Student: The target is a bacterial ester cyclase, and the binder is a 64-residue minibinder.

Target sequence: MSNAQIVLDSIESIWNKGELDRIPEFYTEEFISYQGDHGLFDWPPGRDGLKQVVTTMRTAFPDYLEEPAIVFSEDDLVIVRQAISGTNTGDASFPATGKQMKVVDMMICRLKDGKLHEQWGLTDNYAMLIQLGMLEPLV

Starting binder: KSPEEIFLKISDKKKLSESVFQVLLSFIYEMIENGGDPENVKIMLKAIASVSGYDEEEAEELLS

In silico complex, binder last:
Amino acid sequence: MSNAQIVLDSIESIWNKGELDRIPEFYTEEFISYQGDHGLFDWPPGRDGLKQVVTTMRTAFPDYLEEPAIVFSEDDLVIVRQAISGTNTGDASFPATGKQMKVVDMMICRLKDGKLHEQWGLTDNYAMLIQLGMLEPLV
Amino acid sequence: KSPEEIFLKISDKKKLSESVFQVLLSFIYEMIENGGDPENVKIMLKAIASVSGYDEEEAEELLS
């Protein structure tokens, strides 16, 4: 199975279907995502941190969906540009707004032994907050 | 210092393959052209530097 297909399968299983018991099939025990300082949510280390973030997003957006558009793989790297979308009908770390969002998400994944090991990600959180009515556009 | 100049410095000092370079450069150009939050471009550049082997201190100096 190619590294690109491994990443695409993880998106479908973990993020799109919420099959959290399958996290060890896709992610190393030492998994790290480098989004915490620049994201809306804390991203704690390891598989447990991933589980918390996925649970938060899928609670806030029960119809949460990631749709890969560009996938590029070379050596141990997989680079993804995708859309993420959902309707904020659930209460999570903030009360439900009832509004829809659809934003760009970009990530760089480094695989180790056929599993996701490191991730650098950028979700357009500014666009998300505007679409949810939680932030006004600056200009 | 423009985001393009910072990106080129990263690729000059830490080898990325031409294919990886072109994909990442296309994402940066798209972010700039879409006129989004300029902090997003900085975050992406830090990610690219980290992938290329820069530690956090080195990446901060590059972007300063």

How does the starting design sit on the target?

Tutor: All the structures and binding changes here are computed predictions, with nothing measured at the bench. The binder lays its second and third helices across the target's strands. From helix 2, Val23, Leu24, Phe27 and Met31 cover a hydrophobic patch formed by target Ile70, Phe72, Ile79, Met106, Ile108 and Leu122. From helix 3, Ala47, Ser50 and Val51 gather around target Trp120. Among the polar contacts, binder Ser17 hydrogen-bonds to target Glu74, and binder Glu30 forms a salt bridge with target Arg81. This is our first template, meaning the best design so far, on which edits are made and against which they are judged.

Student: What happens with E30R+N40D?

Tutor: Predicted affinity is far lower. Binder Glu30 pairs with target Arg81 in the template, so arginine would put two positive charges together. Binder Asn40 only grazes target Leu122 and Asp124, and aspartate would bring acid close to acid. Either repulsion could matter, but the design has no reliable placement, so its contacts are unknown.

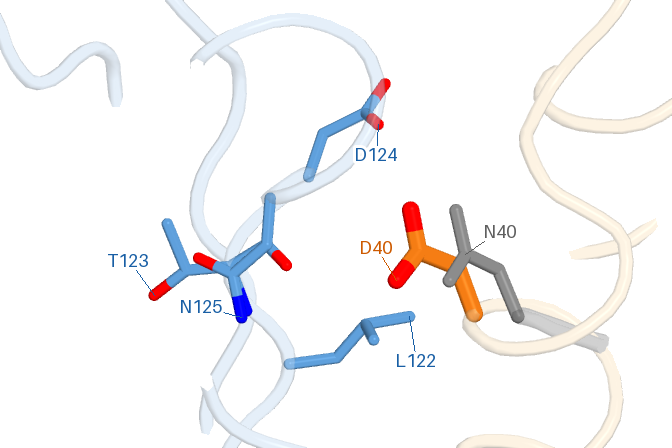
N40D, overlaid on the template's pose, with the old side chain gray, the new one orange, and target Leu122, Thr123, Asp124 and Asn125 blue. In every panel, a dashed line is a polar contact in that particular model; the text follows the consensus of the predictions, so the two can differ.

Student: And L24T on its own?

Tutor: The modelled interface deteriorates sharply, leaving the binder's position uncertain. Binder Leu24 rests against target Ile79 and Ile108. Threonine is shorter and carries a hydroxyl, so it probably fills this oily spot poorly.

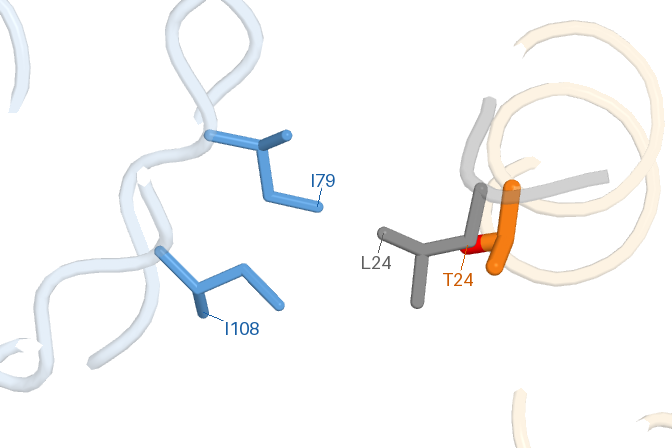
L24T, superimposed on the template's pose, beside target Ile79 and Ile108.

Student: How about S19V+L24S?

Tutor: By the model, this design is much less likely to bind, and it settles nowhere convincingly. In the template, binder Ser19 touches target Phe72. Replacing binder Leu24 with another small polar residue could explain the loss, though the valine's share is unknown.

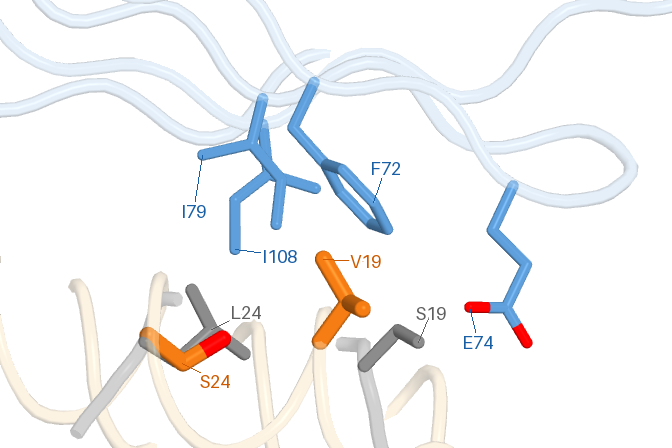
S19V+L24S with target Phe72, Glu74, Ile79 and Ile108.

Student: What does M31K+E61K do?

Tutor: It is predicted to diminish binding greatly. Binder Met31 lies against target Met106 and Leu122, while binder Glu61, in helix 4, has no lasting contact. Without a dependable structure I can only infer that lysine's charge is costly to bury on that hydrophobic patch.

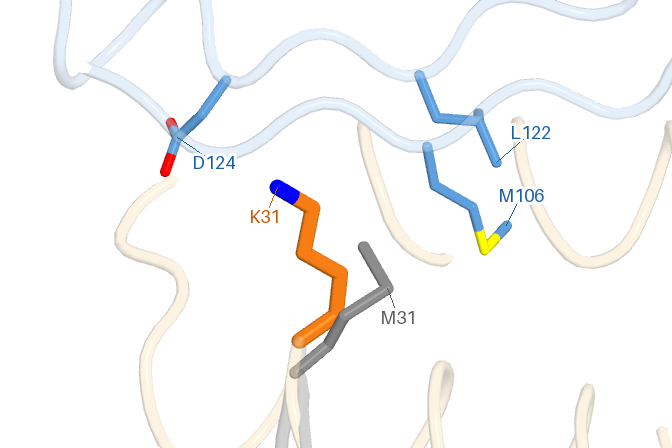
M31K near target Met106, Leu122 and Asp124.

Student: And V23I+V51T?

Tutor: Predicted affinity is much lower, with no trustworthy arrangement to inspect. Binder Val23 meets target Phe72 and Ile79. Binder Val51 nestles among target Leu77, Ile108 and Trp120, its backbone hydrogen-bonded to target Arg110. Isoleucine might crowd the first site, or threonine's hydroxyl might be unwelcome in the second.

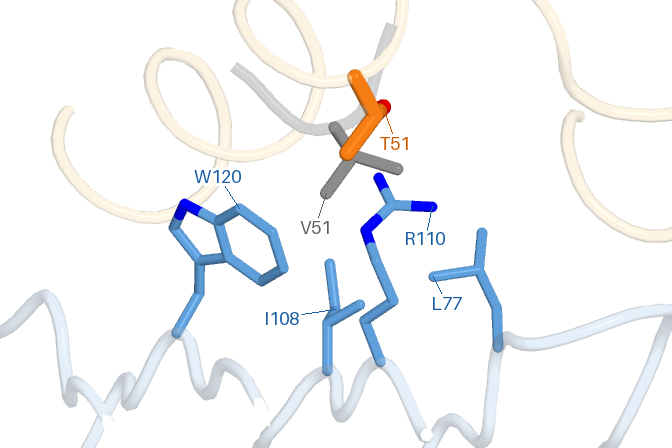
V51T among target Leu77, Ile108, Arg110 and Trp120.

Student: How does S17D+I43V fare?

Tutor: The modelled interface deteriorates, though less severely, and the placement is again doubtful. Aspartate would turn binder Ser17's hydrogen bond with target Glu74 into a meeting of acids. Valine trims binder Ile43, which touches target His38 and Leu122. This design cannot separate the two effects.

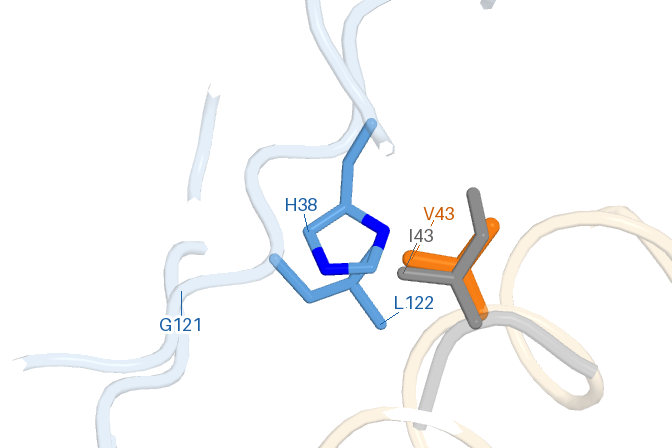
I43V beside target His38, Gly121 and Leu122.

Student: What about V20Y+E30R?

Tutor: The model finds it far less likely to bind and cannot place it firmly. Binder Val20 sits against target Glu74, where tyrosine may be too bulky. E30R again removes the acidic partner of target Arg81, which makes it a suspect, although both times it has company.

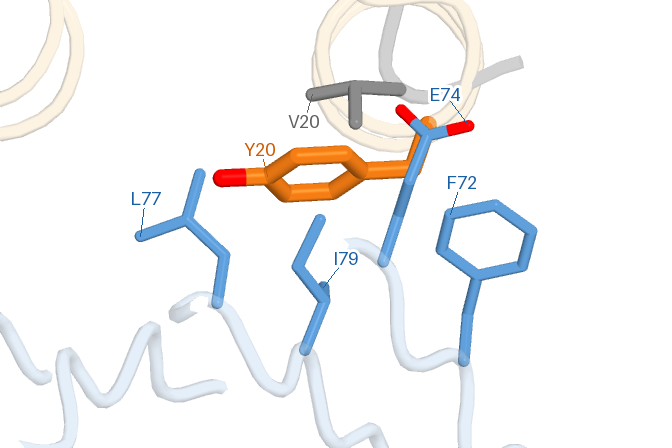
V20Y, laid over the template's pose, with target Phe72, Glu74, Leu77 and Ile79.

Student: And V23G+E30H?

Tutor: Predicted affinity is far lower, and the new contacts are unresolved. Glycine removes the side chain covering target Phe72 and Ile79, and it tends to loosen helices. Histidine cannot offer target Arg81 a negative charge. Both changes plausibly hurt.

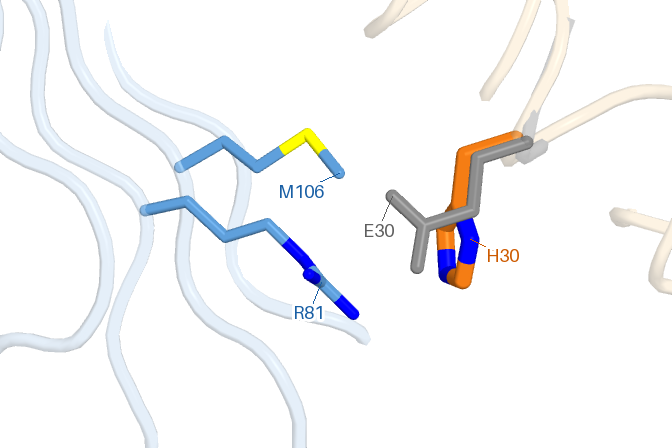
E30H, overlaid on the template's pose, near target Arg81 and Met106.

Student: What comes of S19R+D37H?

Tutor: The modelled interface improves greatly, and this design becomes the template. Binder Arg19 exchanges serine's contact with target Phe72 for a salt bridge to target Glu74. In the binder's loop, His37 keeps aspartate's contact with target Tyr126 and adds target Leu138. Binder Glu39 now reaches that tyrosine too. Complementary charge at one end and a ring against nonpolar surface at the other may both contribute.

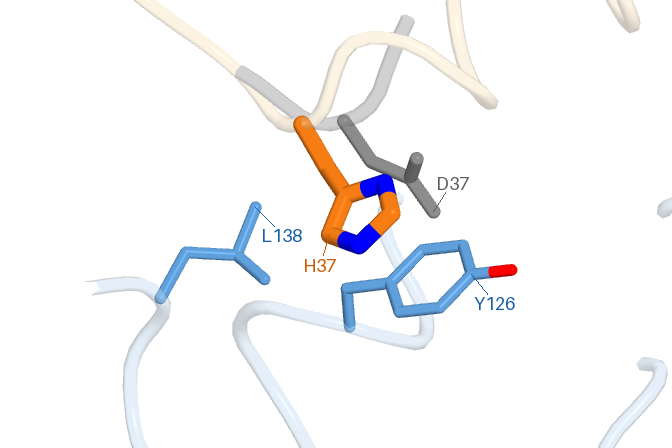
D37H with target Tyr126 and Leu138.

Student: What does I43G do to that template?

Tutor: Predicted affinity is about the same, so the template stays. Binder Ile43 leans on target Leu122, which glycine hardly reaches. Binder Arg19 gains some packing against target Glu74, while binder Glu30 loses some against target Arg81. The isoleucine side chain seems dispensable here.

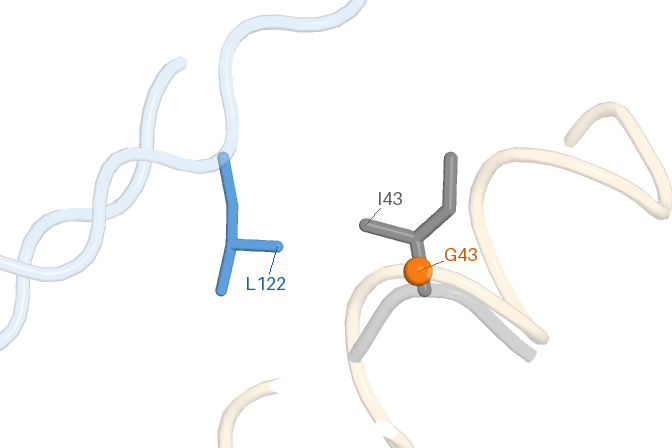
I43G next to target Leu122.

Student: And I43W?

Tutor: Predicted binding is again essentially unchanged, and isoleucine is retained. Tryptophan extends beyond target Leu122 to Tyr34, Gln35, Gly36 and His38, and binder Asn40 gains a hydrogen bond to that histidine. There appears to be room here, but touching more of the target brings no evident benefit.

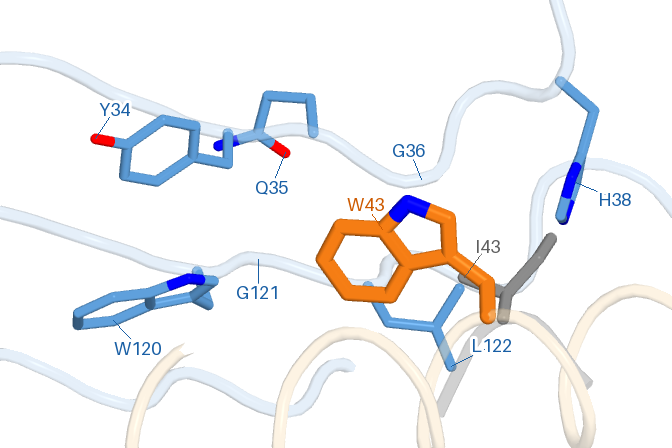
I43W with target Tyr34, Gln35, Gly36, His38 and Leu122.

Student: How does S17D+E39D turn out?

Tutor: It is predicted to diminish binding sharply. Binder Asp17 lacks serine's hydrogen bond and sits close to target Glu74 and Asp75, where repulsion is likely. Binder Asp39, shorter than glutamate, no longer holds against target Tyr126. The backbone bond from binder Val51 to target Arg110 also goes. Both designs containing S17D lose ground, which suggests avoiding an acid there.

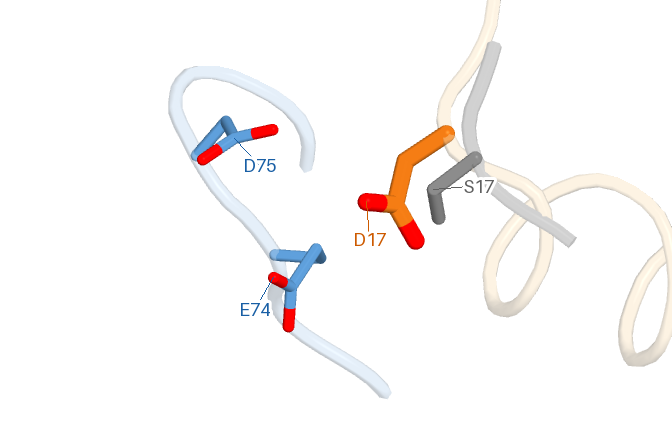
S17D beside target Glu74 and Asp75.

Student: What about H37W+M44I?

Tutor: The modelled interface deteriorates badly. Binder Trp37 loses histidine's contacts with target Tyr126 and Leu138, perhaps because the larger ring does not fit. Binder Met44 touches target Met106 and Leu122, whereas isoleucine keeps only the leucine. Binder Leu24 also parts from target Ile108.

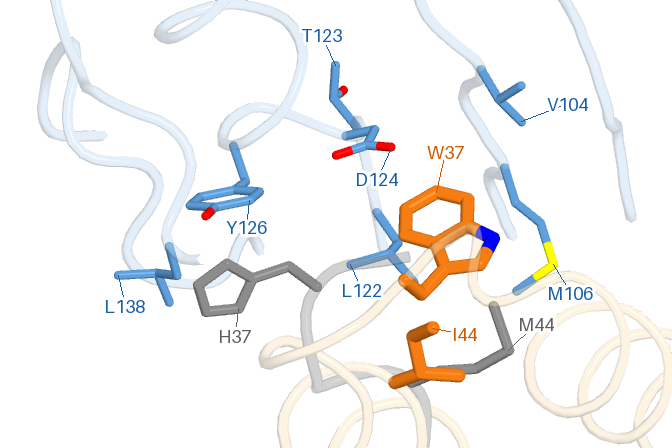
H37W+M44I with target Met106, Leu122, Tyr126 and Leu138.

Student: And R19D+H37D?

Tutor: Predicted affinity is much lower. Binder Asp19 touches target Phe72, but presents a like charge to target Glu74 in place of the salt bridge. Binder Asp37 keeps target Tyr126 and loses target Leu138, and binder Glu39 leaves the tyrosine. New contacts from binder Met31 to target Met106 and binder Ile43 to target Gly36 apparently cannot compensate.

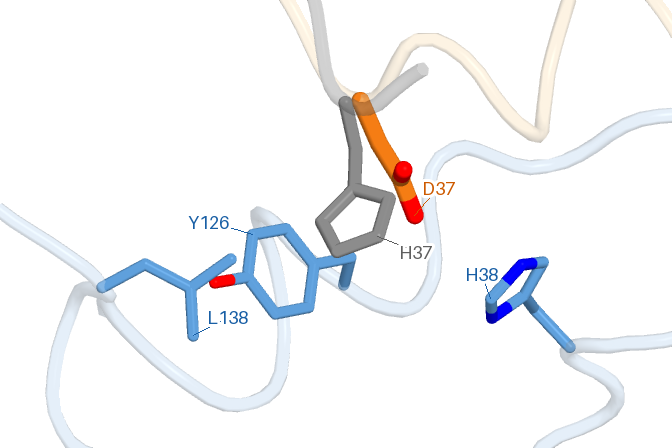
H37D near target His38, Tyr126 and Leu138.

Student: What happens with R19F+V51M?

Tutor: By the model, it is far less likely to bind, and no clear binding geometry emerges. Phenylalanine cannot make binder Arg19's salt bridge with target Glu74. Methionine may also overfill the space binder Val51 occupies among target Leu77, Ile108 and Trp120.

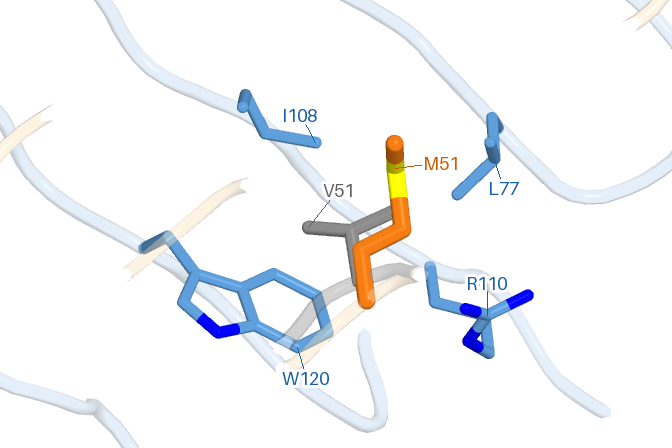
V51M, superimposed on the template's pose, among target Leu77, Ile108, Arg110 and Trp120.

Student: How about M44L+V51A?

Tutor: This pair is predicted to boost binding, and both edits enter the template. Binder Leu44 keeps target Met106 but gives up target Leu122. Of valine's contacts, binder Ala51 retains only target Trp120 in this design. Elsewhere, binder Val20 gains target Leu77 and Ile79, and binder Pro38 gains target Leu138. The local contacts do not explain the gain, though the new side chains may let the helices settle differently.

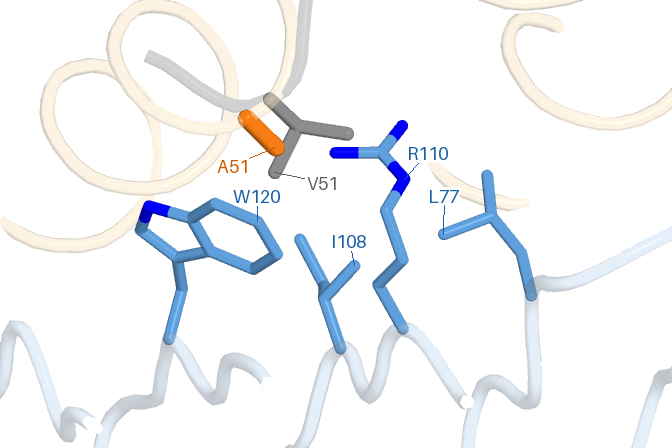
V51A with target Leu77, Ile108, Arg110 and Trp120.

Student: And F27E+N40F?

Tutor: The modelled interface deteriorates steeply, with no credible docking. Binder Phe27 spans target Ile70, Ile79, Arg81 and Met106, a largely nonpolar site that probably suits glutamate poorly despite the arginine. In this template, binder Asn40 touches target Leu122 and hydrogen-bonds to target Asp124, a bond phenylalanine's side chain cannot make.

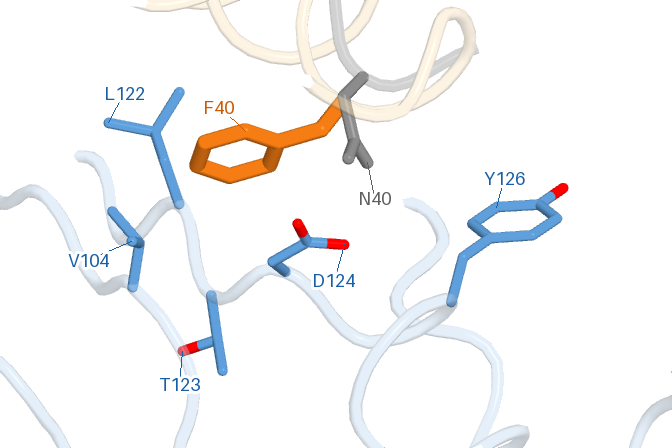
N40F near target Val104, Leu122, Thr123, Asp124 and Tyr126.

Student: What does S50M do?

Tutor: Predicted affinity is higher, and the edit is carried forward. Binder Ser50 touches and hydrogen-bonds to target Trp120. Methionine gives up that bond but lies against both target Trp120 and Tyr34. This edit stands alone, so it earns the credit, probably because a flexible nonpolar chain fits well against aromatic rings. Binder Val20 loses target Leu77 without cancelling the gain.

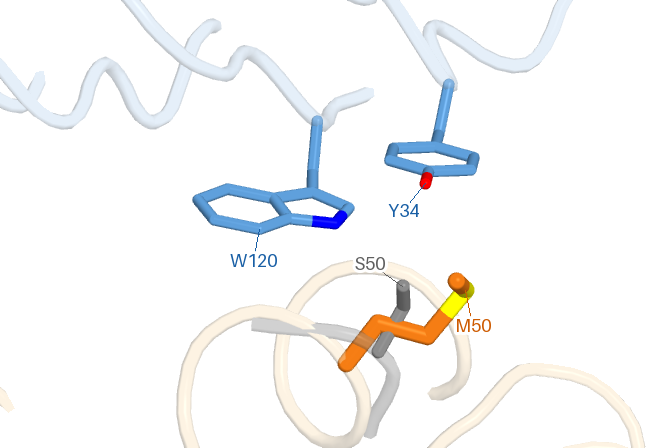
S50M beside target Tyr34 and Trp120.

Student: And N40F+I43G?

Tutor: The model makes it much less likely to bind, so the template stands. Binder Phe40 touches target Leu122, Thr123 and Asp124, but lacks asparagine's hydrogen bonds to target His38 and Asp124. Binder Gly43 leaves target Gly36 and His38 and only brushes target Leu122. Binder Val20, Phe27 and Met31 lose some packing, while binder Glu39 and Leu44 gain some. Since I43G alone is neutral on an earlier template, N40F is the likelier cause.

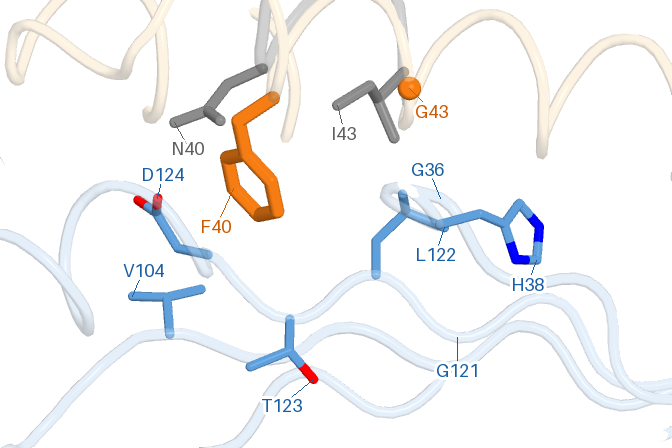
N40F+I43G with target Gly36, His38, Leu122, Thr123 and Asp124.

Student: Which design is best overall?

Tutor: The one carrying S19R+D37H+M44L+S50M+V51A, whose predicted affinity is far higher than the starting design's. Its interface is modelled with confidence, and in it binder Ala51 touches target Ile108 and Trp120 and makes the backbone hydrogen bond to target Arg110.

Final binder: KSPEEIFLKISDKKKLSERVFQVLLSFIYEMIENGGHPENVKILLKAIAMASGYDEEEAEELLS

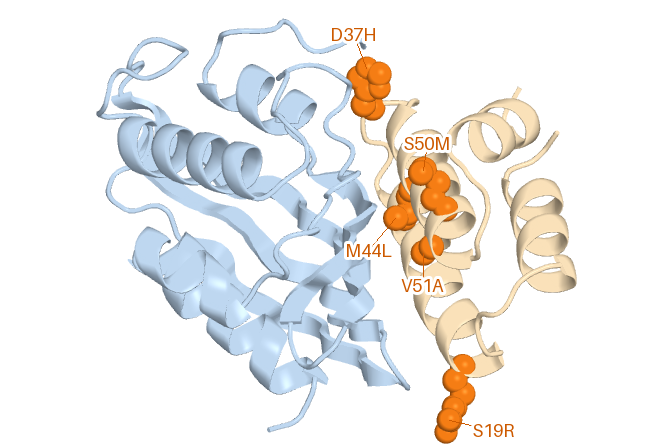
The whole final complex, with the target pale blue, the binder pale orange, and side chains that differ from the start as orange spheres.

Student: So what does this target want from a binder?

Tutor: The predictions favor a hydrophobic center, with binder Val23, Leu24, Phe27 and Met31 covering the target's strands. Designs that put polar, charged or tiny residues there all fare poorly, though only Leu24 is tested alone. In helix 3, they favor binder Met50 against target Tyr34 and Trp120, and binder Leu44 together with a small Ala51. Binder position 43 tolerates both glycine and tryptophan.

Around that center, they favor matched partners: binder Ser17 and Arg19 for target Glu74, binder Glu30 for target Arg81, binder Asn40 for target His38 and Asp124, and binder His37 against target Tyr126 and Leu138. On the binder, they argue against acids at 17 and 19, losing the acid at 30, and large aromatics at 37 and 40, although each of those warnings rests on paired edits.